# Exploring substitutions in a flavodoxin minibinder

The target is bacterial flavodoxin: MSKIGIFYATGKGDTQKACEYLASKLTAEILPVKDAGSEDFLKFDLLILASPSYGFGELQKDWEAKLETLKNADLSGKKVAILAVGNQERHPDSFCGGTVEFLPCIKKAKLIGATPNDGYKFDHSQSFINGKFIGLAIDTKGDAAYEAKLDKWAKQLKAEL

The starting minibinder is: MKAIEALKEIVEEAKEKGDKVIIEVNDDPEDLEELEEVFPGVDVDEQDIDEDDPNEITVFIDDPIDDEVYRYTFKVEPDGNMVLIDGRKRKRRR

Predicted structure:
């Protein structure tokens, strides 16, 4: 059975809460990224990288501070999935866009878990490429049913491991 | 207050250059409307910035001429002084 780790950038509860729910569905370990070193990234067969997006499509600051550490970790043979937390009403031009900053840092890993847009309304997202998000995007403020998307995504990730 | 005056200067300079500005605060949502009145045409937003840093203000400036995004994070001290704790820039992403 593959070992799954969720590394989340901390904010006030929403991203952490979503990650705790997802971890219960995947039997995953969970760690705030500010507490993670390269050795922690290397423990798992699947790494789930979770962050809210701020500003013009920026990662949360704890993840920003760890991108170089992630890039220098040898992720060869590993899989990565990306969970983006956003607010389609407040950031319609950059909805869940900050997670594209992960892409240069995970080139040796296999990216899994891309999803189509499912009911969200936004004008632009840097993470929505060729008709799909690079991972899962959820709106914890505007979508009271976001756990259903996490349920579906957990099944998808298990099939793509 | 010192924090609001420093923010006004930053916003004024960005507006003179034609830059877009987003201010993200870790404040009570009810105060967002007051800040929007002080900074007309600026998107002022409360987000999950950091659960442990209630007095942080982050200013994002999108400079289309230089094709850069600037990020300034300030800590507001109890005396109202605003201290820059992080400043960076990156190329705009498409």

Every structure and binding change described here is a computational prediction, not an experimental observation.

## 1. What do D45I, Q47M and F60I do together?

Result: The candidate ranks worse, so the starting sequence remains the working design. There, binder Asp45 bonds with target Arg90 and His91, binder Gln47 rests on target Tyr54, and binder Phe60 covers target Tyr54, Gly55, Phe56 and Glu58. Losing a charge and an aromatic ring could both matter, but the candidate has no reliable bound structure to check.

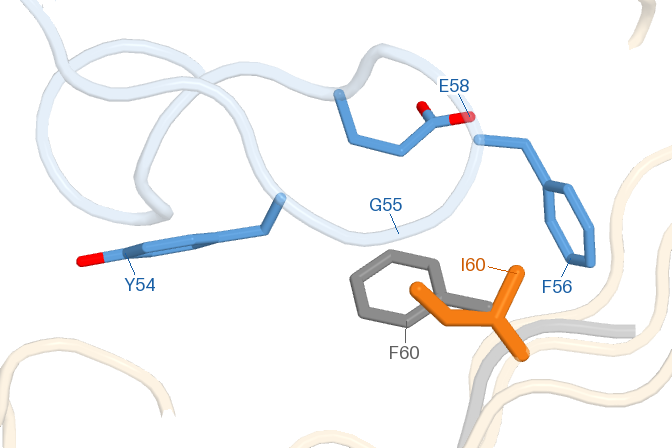
F60I is overlaid on the earlier pose, with the old side chain gray, the new one orange, and target Tyr54, Gly55, Phe56 and Glu58 blue. Dashes in these pictures mark polar contacts in a single prediction; a bond that most other predictions lack is treated as absent in the text.

## 2. How does a candidate with D48Y, D53Q and I61M fare?

Result: Predicted binding is weaker. In the working design, loop residue Asp48 lies against target Gly11, Lys12 and Tyr54, binder Asp53 pairs with target Lys61, and binder Ile61 only grazes target Phe56. Tyrosine may crowd the loop and glutamine cannot form a salt bridge, though the new contacts are uncertain.

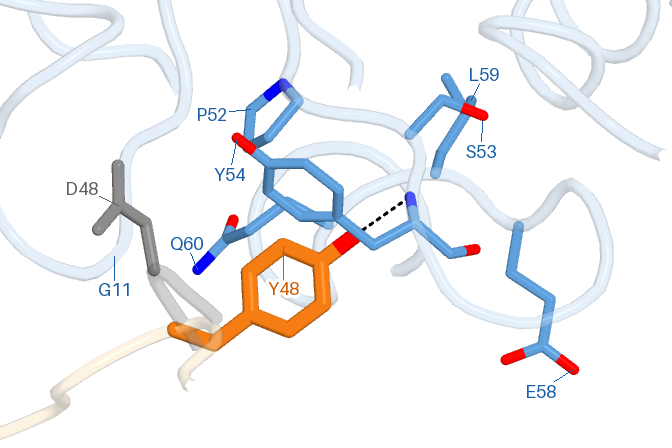
D48Y is shown with target residues including Gly11, Pro52 and Tyr54.

## 3. What happens with E24I and D48E?

Result: The modelled interaction gets weaker. Glu24, on the binder's first strand, touches target Tyr54 and hydrogen-bonds to the backbone of target Gly55, a bond isoleucine's side chain cannot make. D48E lengthens the loop's acid without changing its charge. The candidate cannot be placed with confidence, and the two effects cannot be separated.

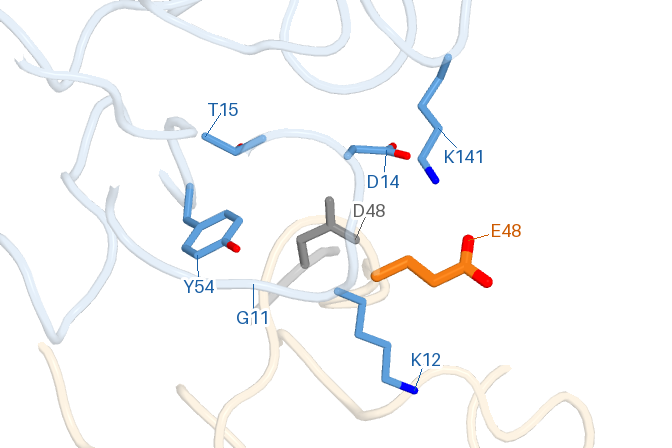
D48E is overlaid on the earlier pose near target Lys12, Asp14, Thr15 and Tyr54.

## 4. What does D43N do alone?

Result: Predicted binding is stronger, and D43N joins the working design. Binder Asp43 has no lasting target contact from its loop, whereas Asn43 hydrogen-bonds to the backbone of target Arg90. An amide can donate a hydrogen bond where a carboxylate cannot, which may explain the gain.

Elsewhere, binder Lys20 gains a salt bridge to target Asp93 and binder Val69 meets target Phe56, while links to target Lys34 and Leu59 disappear.

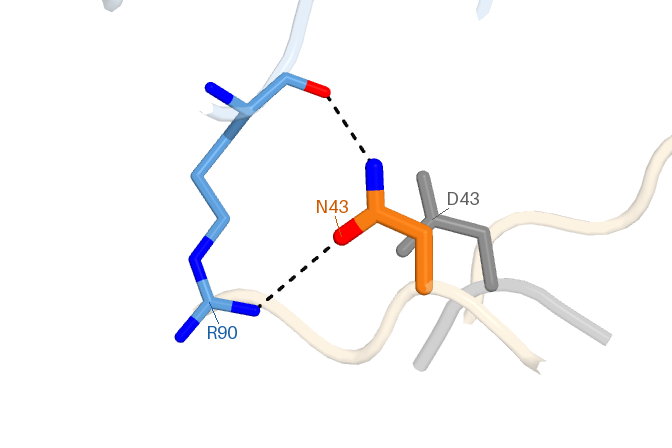
D43N appears beside target Arg90.

## 5. What is the effect of A14V, E36A and D48P?

Result: This candidate ranks far worse, with no dependable bound arrangement. Binder Ala14, in the first helix, has no steady contact to lose, but Glu36, in the second, forms a salt bridge with target Arg90. Binder Asp48 bonds to target Tyr54 through its backbone, which proline could distort. Either disruption might contribute.

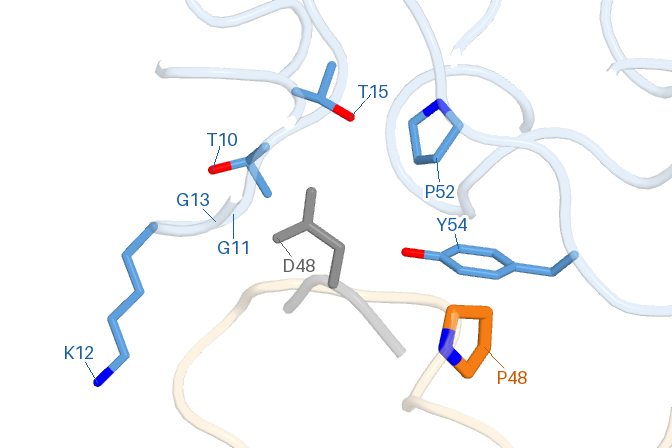
D48P is overlaid on the earlier pose near target Gly11, Lys12 and Tyr54.

## 6. How does the binder respond to R90K?

Result: The modelled interaction gets weaker. The binder's own Arg90, on its fifth strand, lies against target Glu58, forms a salt bridge with it and hydrogen-bonds to the backbone of target Phe56. Lysine pairs with target Glu101 instead, while binder Arg71 takes up target Glu58. Since the charge is unchanged, arginine's broad, branched bonding group probably matters.

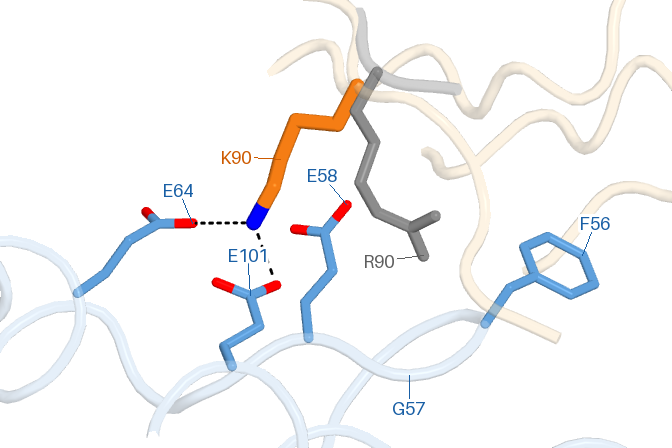
R90K is shown with target Phe56, Glu58, Glu64 and Glu101.

## 7. What comes of Q47R, I49R and N55V?

Result: The candidate ranks better, and all three loop substitutions are kept. Binder Arg47 rests on target Tyr54, as glutamine does. Where binder Ile49 only brushes target Gly11 and Lys12, Arg49 makes a backbone-to-backbone hydrogen bond with that lysine. Binder position 55 has no steady contact either way.

Hydrogen bonds also appear from binder Glu24 to target His91 and from binder Asp45 to target Asn87, although some other contacts lapse. The added positive charge may suit this acid-rich loop, but no single substitution can be credited.

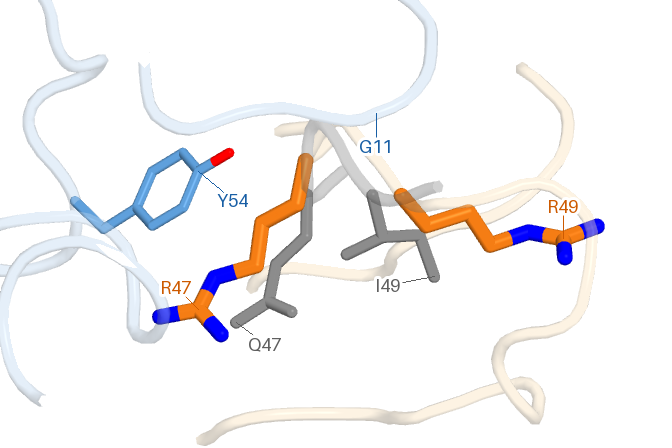
I49R and Q47R appear with target Gly11 and Tyr54.

## 8. What if D48V is paired with R90K?

Result: Predicted binding is much weaker. In the working design, Asp48 touches target Gly13 and bonds through its backbone to target Tyr54, while binder Arg90 now bridges target Glu64 and Glu101. Branched, nonpolar valine may fit the loop poorly, but the candidate's placement is unresolved, and R90K has already ranked worse alone.

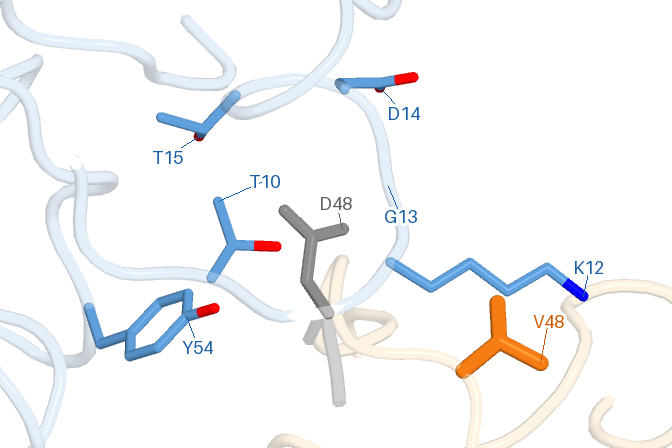
D48V is overlaid on the earlier pose near target Gly13, Asp14 and Tyr54.

## 9. How do E24F and D50A affect the design?

Result: The modelled interaction gets much weaker. Binder Glu24 hydrogen-bonds to target Gly55 and His91. Binder Asp50, in a loop, bonds to the backbone of target Gly11 and pairs with target Lys34. No trustworthy complex emerges, but neither new side chain can make these bonds, which likely outweighs any relief of repulsion from target Asp62.

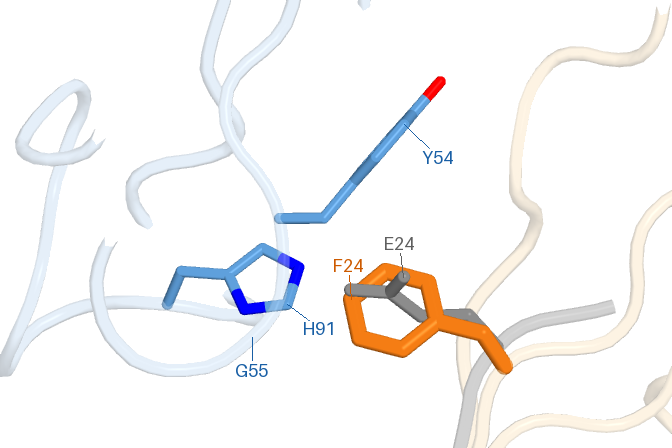
E24F is shown with target Tyr54, Gly55 and His91.

## 10. Where do R90Y and R94K leave the binder?

Result: It ranks far worse. Binder Tyr90 touches and hydrogen-bonds to target Glu58, giving up arginine's salt bridges to target Glu64 and Glu101. At the binder's tail, Arg94's backbone bond to target His124 gives way to glancing contact. Binder Phe60 also loses target Tyr54. Removing a positive charge from this acidic patch is one plausible cause.

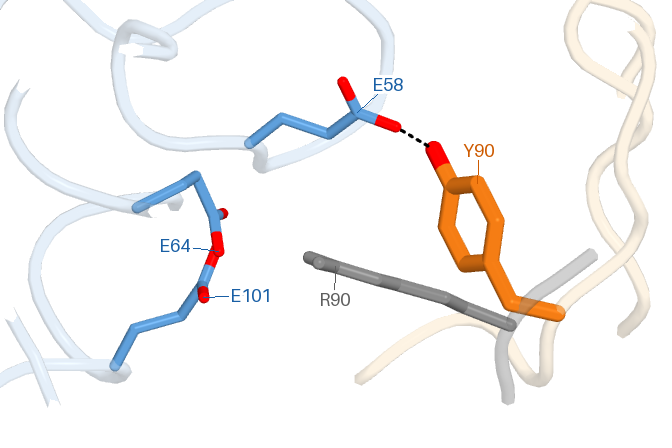
R90Y appears with target Glu58, Glu64 and Glu101.

## 11. What does D48E do alongside G87K?

Result: Predicted binding is stronger, and both substitutions enter the working design. Binder Glu48 keeps aspartate's contacts with target Gly13 and Tyr54, and adds hydrogen bonds to the backbone of target Asp14 and Thr15 and to the Thr15 side chain. The extra methylene seems to bring the carboxylate within reach of these donors, despite target Asp14's like charge.

Position 87, on the binder's fifth strand, has no steady contact before or after, though it could act indirectly. The contrast with candidate 3 may reflect E24I there, or the changed background.

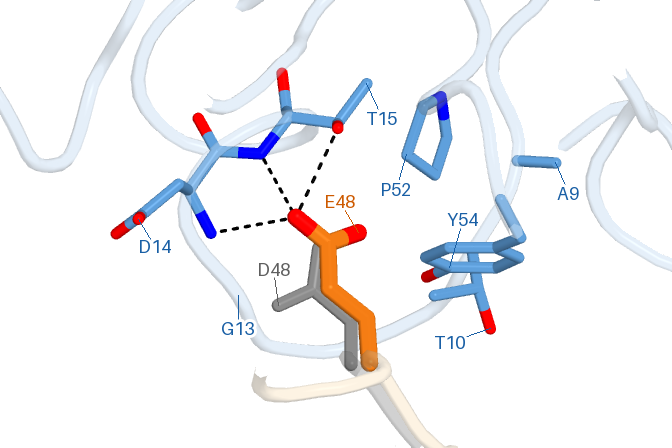
D48E is shown with target Gly13, Asp14, Thr15 and Tyr54.

## 12. What follows from E48Y and R90Y?

Result: The candidate ranks worse. Binder Tyr48 leans on target Lys12 and loses glutamate's hydrogen bonds to target Asp14, Thr15 and Tyr54, while binder Asp50 lets go of target Thr10 and Gly11. Binder Tyr90 again trades its salt bridges for contact with target Glu58. Aromatic packing appears to be a poor exchange, though the two costs cannot be told apart.

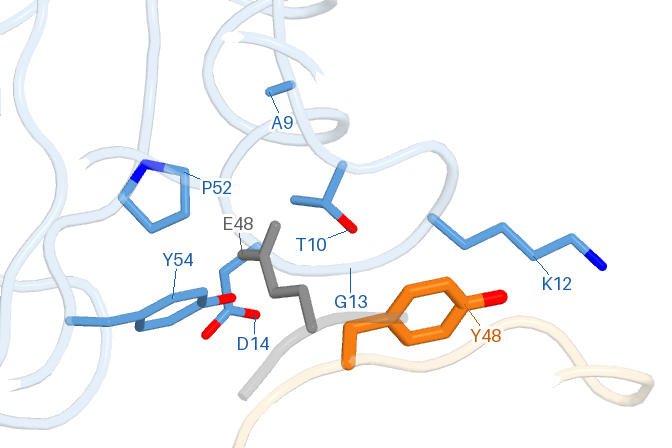
E48Y appears with target Lys12, Gly13, Asp14 and Tyr54.

## 13. What happens when R49I restores the original residue?

Result: The modelled interaction gets weaker. Binder Arg49 now only skims target Thr10 and Lys12, and isoleucine actually recovers the backbone bond to that lysine. Other contacts shift both ways: target Thr10, for example, bonds to binder Glu48 instead of Asp50. The contacts do not clearly explain the preference for arginine.

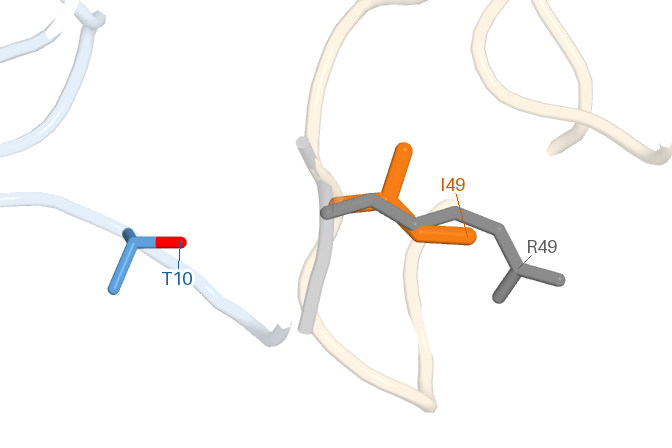
R49I is shown beside target Thr10.

## 14. How does the pair N43G and E48D perform?

Result: Predicted binding is weaker. Binder Gly43 loses asparagine's hold on target Arg90. Binder Asp48 sits against target Gly11 and Lys12, still near the negative charge of target Asp14 but without the hydrogen bonds to it and Thr15. Binder Arg92 also loses its contacts. Shortening either loop side chain could be responsible.

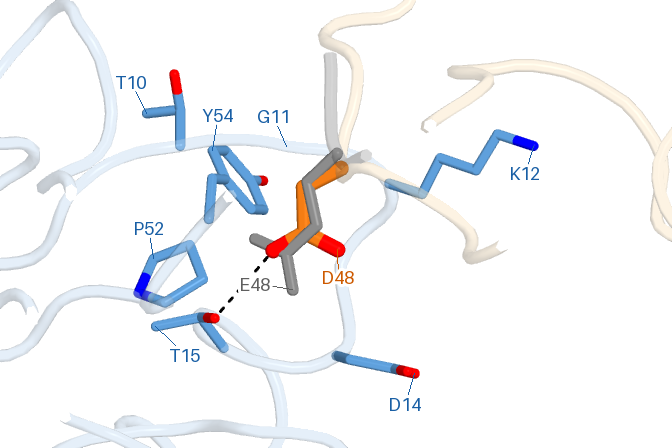
E48D appears with target Gly11, Lys12, Asp14 and Thr15.

## 15. What do N43D and F60V change?

Result: This candidate ranks far worse, and its position on the target is uncertain. N43D removes the amide that bonds to target Arg90, undoing candidate 4. On the binder's third strand, valine is probably too small to replace Phe60 across target Tyr54, Gly55, Phe56 and Glu58, as may be true of isoleucine in candidate 1.

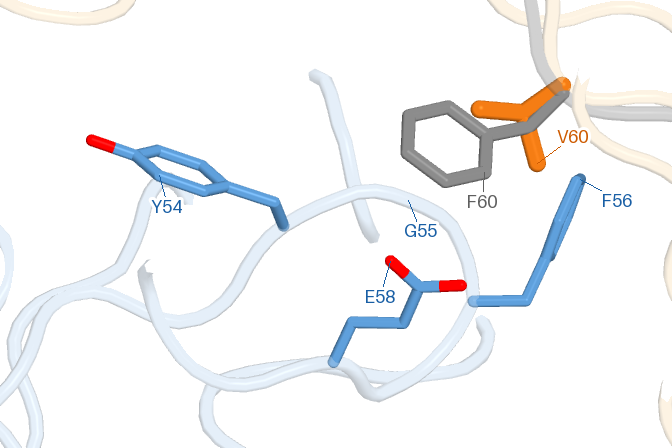
F60V is overlaid on the earlier pose against target Tyr54, Gly55, Phe56 and Glu58.

## 16. What is the outcome of D45T with R71P?

Result: Predicted binding is much weaker. Binder Asp45, on the second strand, hydrogen-bonds to target Asn87 and His91, and binder Arg71, on the fourth, pairs with target Glu58. Threonine may not reproduce those bonds, and proline removes a charge and tends to disrupt strands. No reliable structure is available to test either explanation.

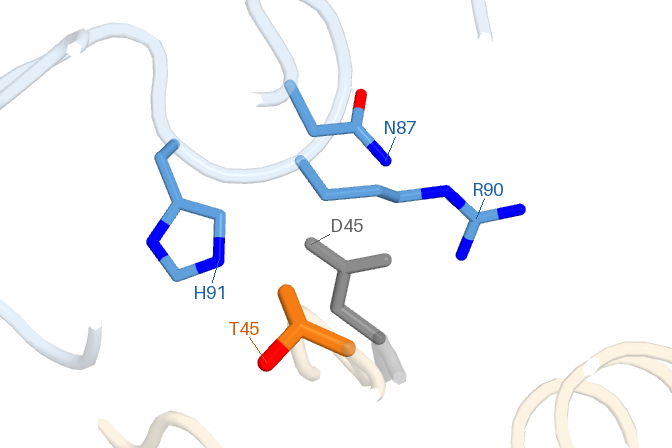
D45T is overlaid on the earlier pose near target Asn87, Arg90 and His91.

## 17. What does R92I do alone?

Result: The modelled interaction gets weaker. In the binder's tail, Arg92 lies on target Phe56 and hydrogen-bonds to the backbone of target Asp93. Isoleucine hardly reaches the ring and loses the bond, suggesting that this site rewards length and a polar tip over simple hydrophobicity.

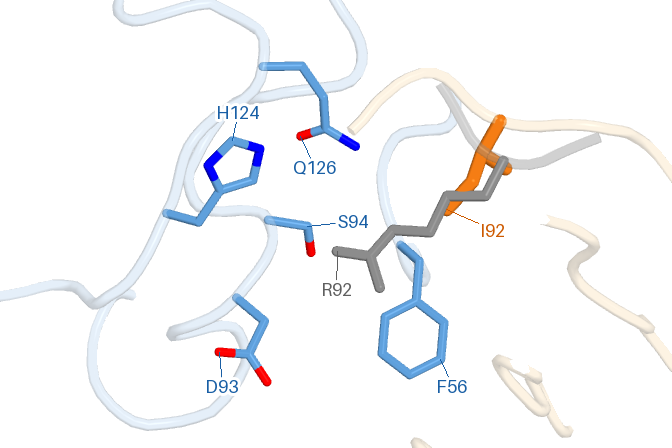
R92I is shown with target Phe56, Asp93 and Ser94.

## Which design ranks best overall?

Candidate 11 ranks best, and far better than the start. It carries D43N, Q47R, D48E, I49R, N55V and G87K, and its interface is predicted with confidence.

Its sequence is: MKAIEALKEIVEEAKEKGDKVIIEVNDDPEDLEELEEVFPGVNVDERERDEDDPVEITVFIDDPIDDEVYRYTFKVEPDGNMVLIDKRKRKRRR

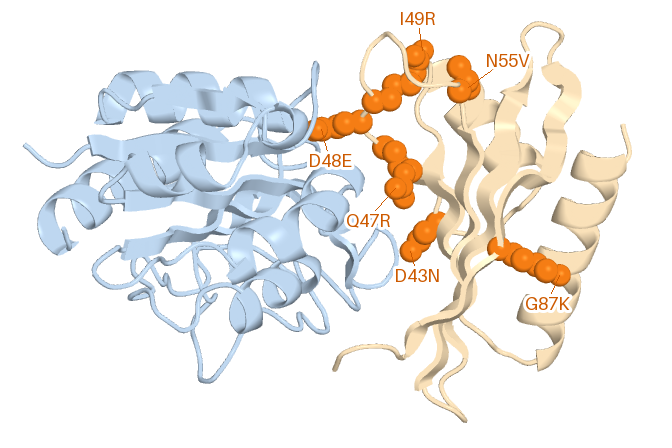
The final complex shows the target in pale blue and the binder in pale orange, with side chains that differ from the start as orange spheres.

## What does this target want from a binder?

The predictions favor a packed center on target Tyr54, Gly55 and Phe56, covered by binder Phe60 with help from Ile22, Arg47 and Val69. Around it they favor well-placed polar groups: an amide at binder position 43 for the backbone of target Arg90, acids at binder positions 24 and 45 for target His91, and binder Glu48 and Asp50 for the target stretch from Thr10 to Thr15.

They also favor arginine at binder position 90, facing target Glu64 and Glu101, at binder position 92, reaching target Phe56 and Asp93, and at binder position 49, for less obvious reasons. These arginines and Asn43 are supported by single substitutions, while the other preferences rest on combined changes or contacts alone.

The predictions argue against replacing bonded, charged side chains with hydrophobic or aromatic ones, shrinking binder Phe60, putting proline into the contacting loop or strands, and assuming that lysine can stand in for arginine.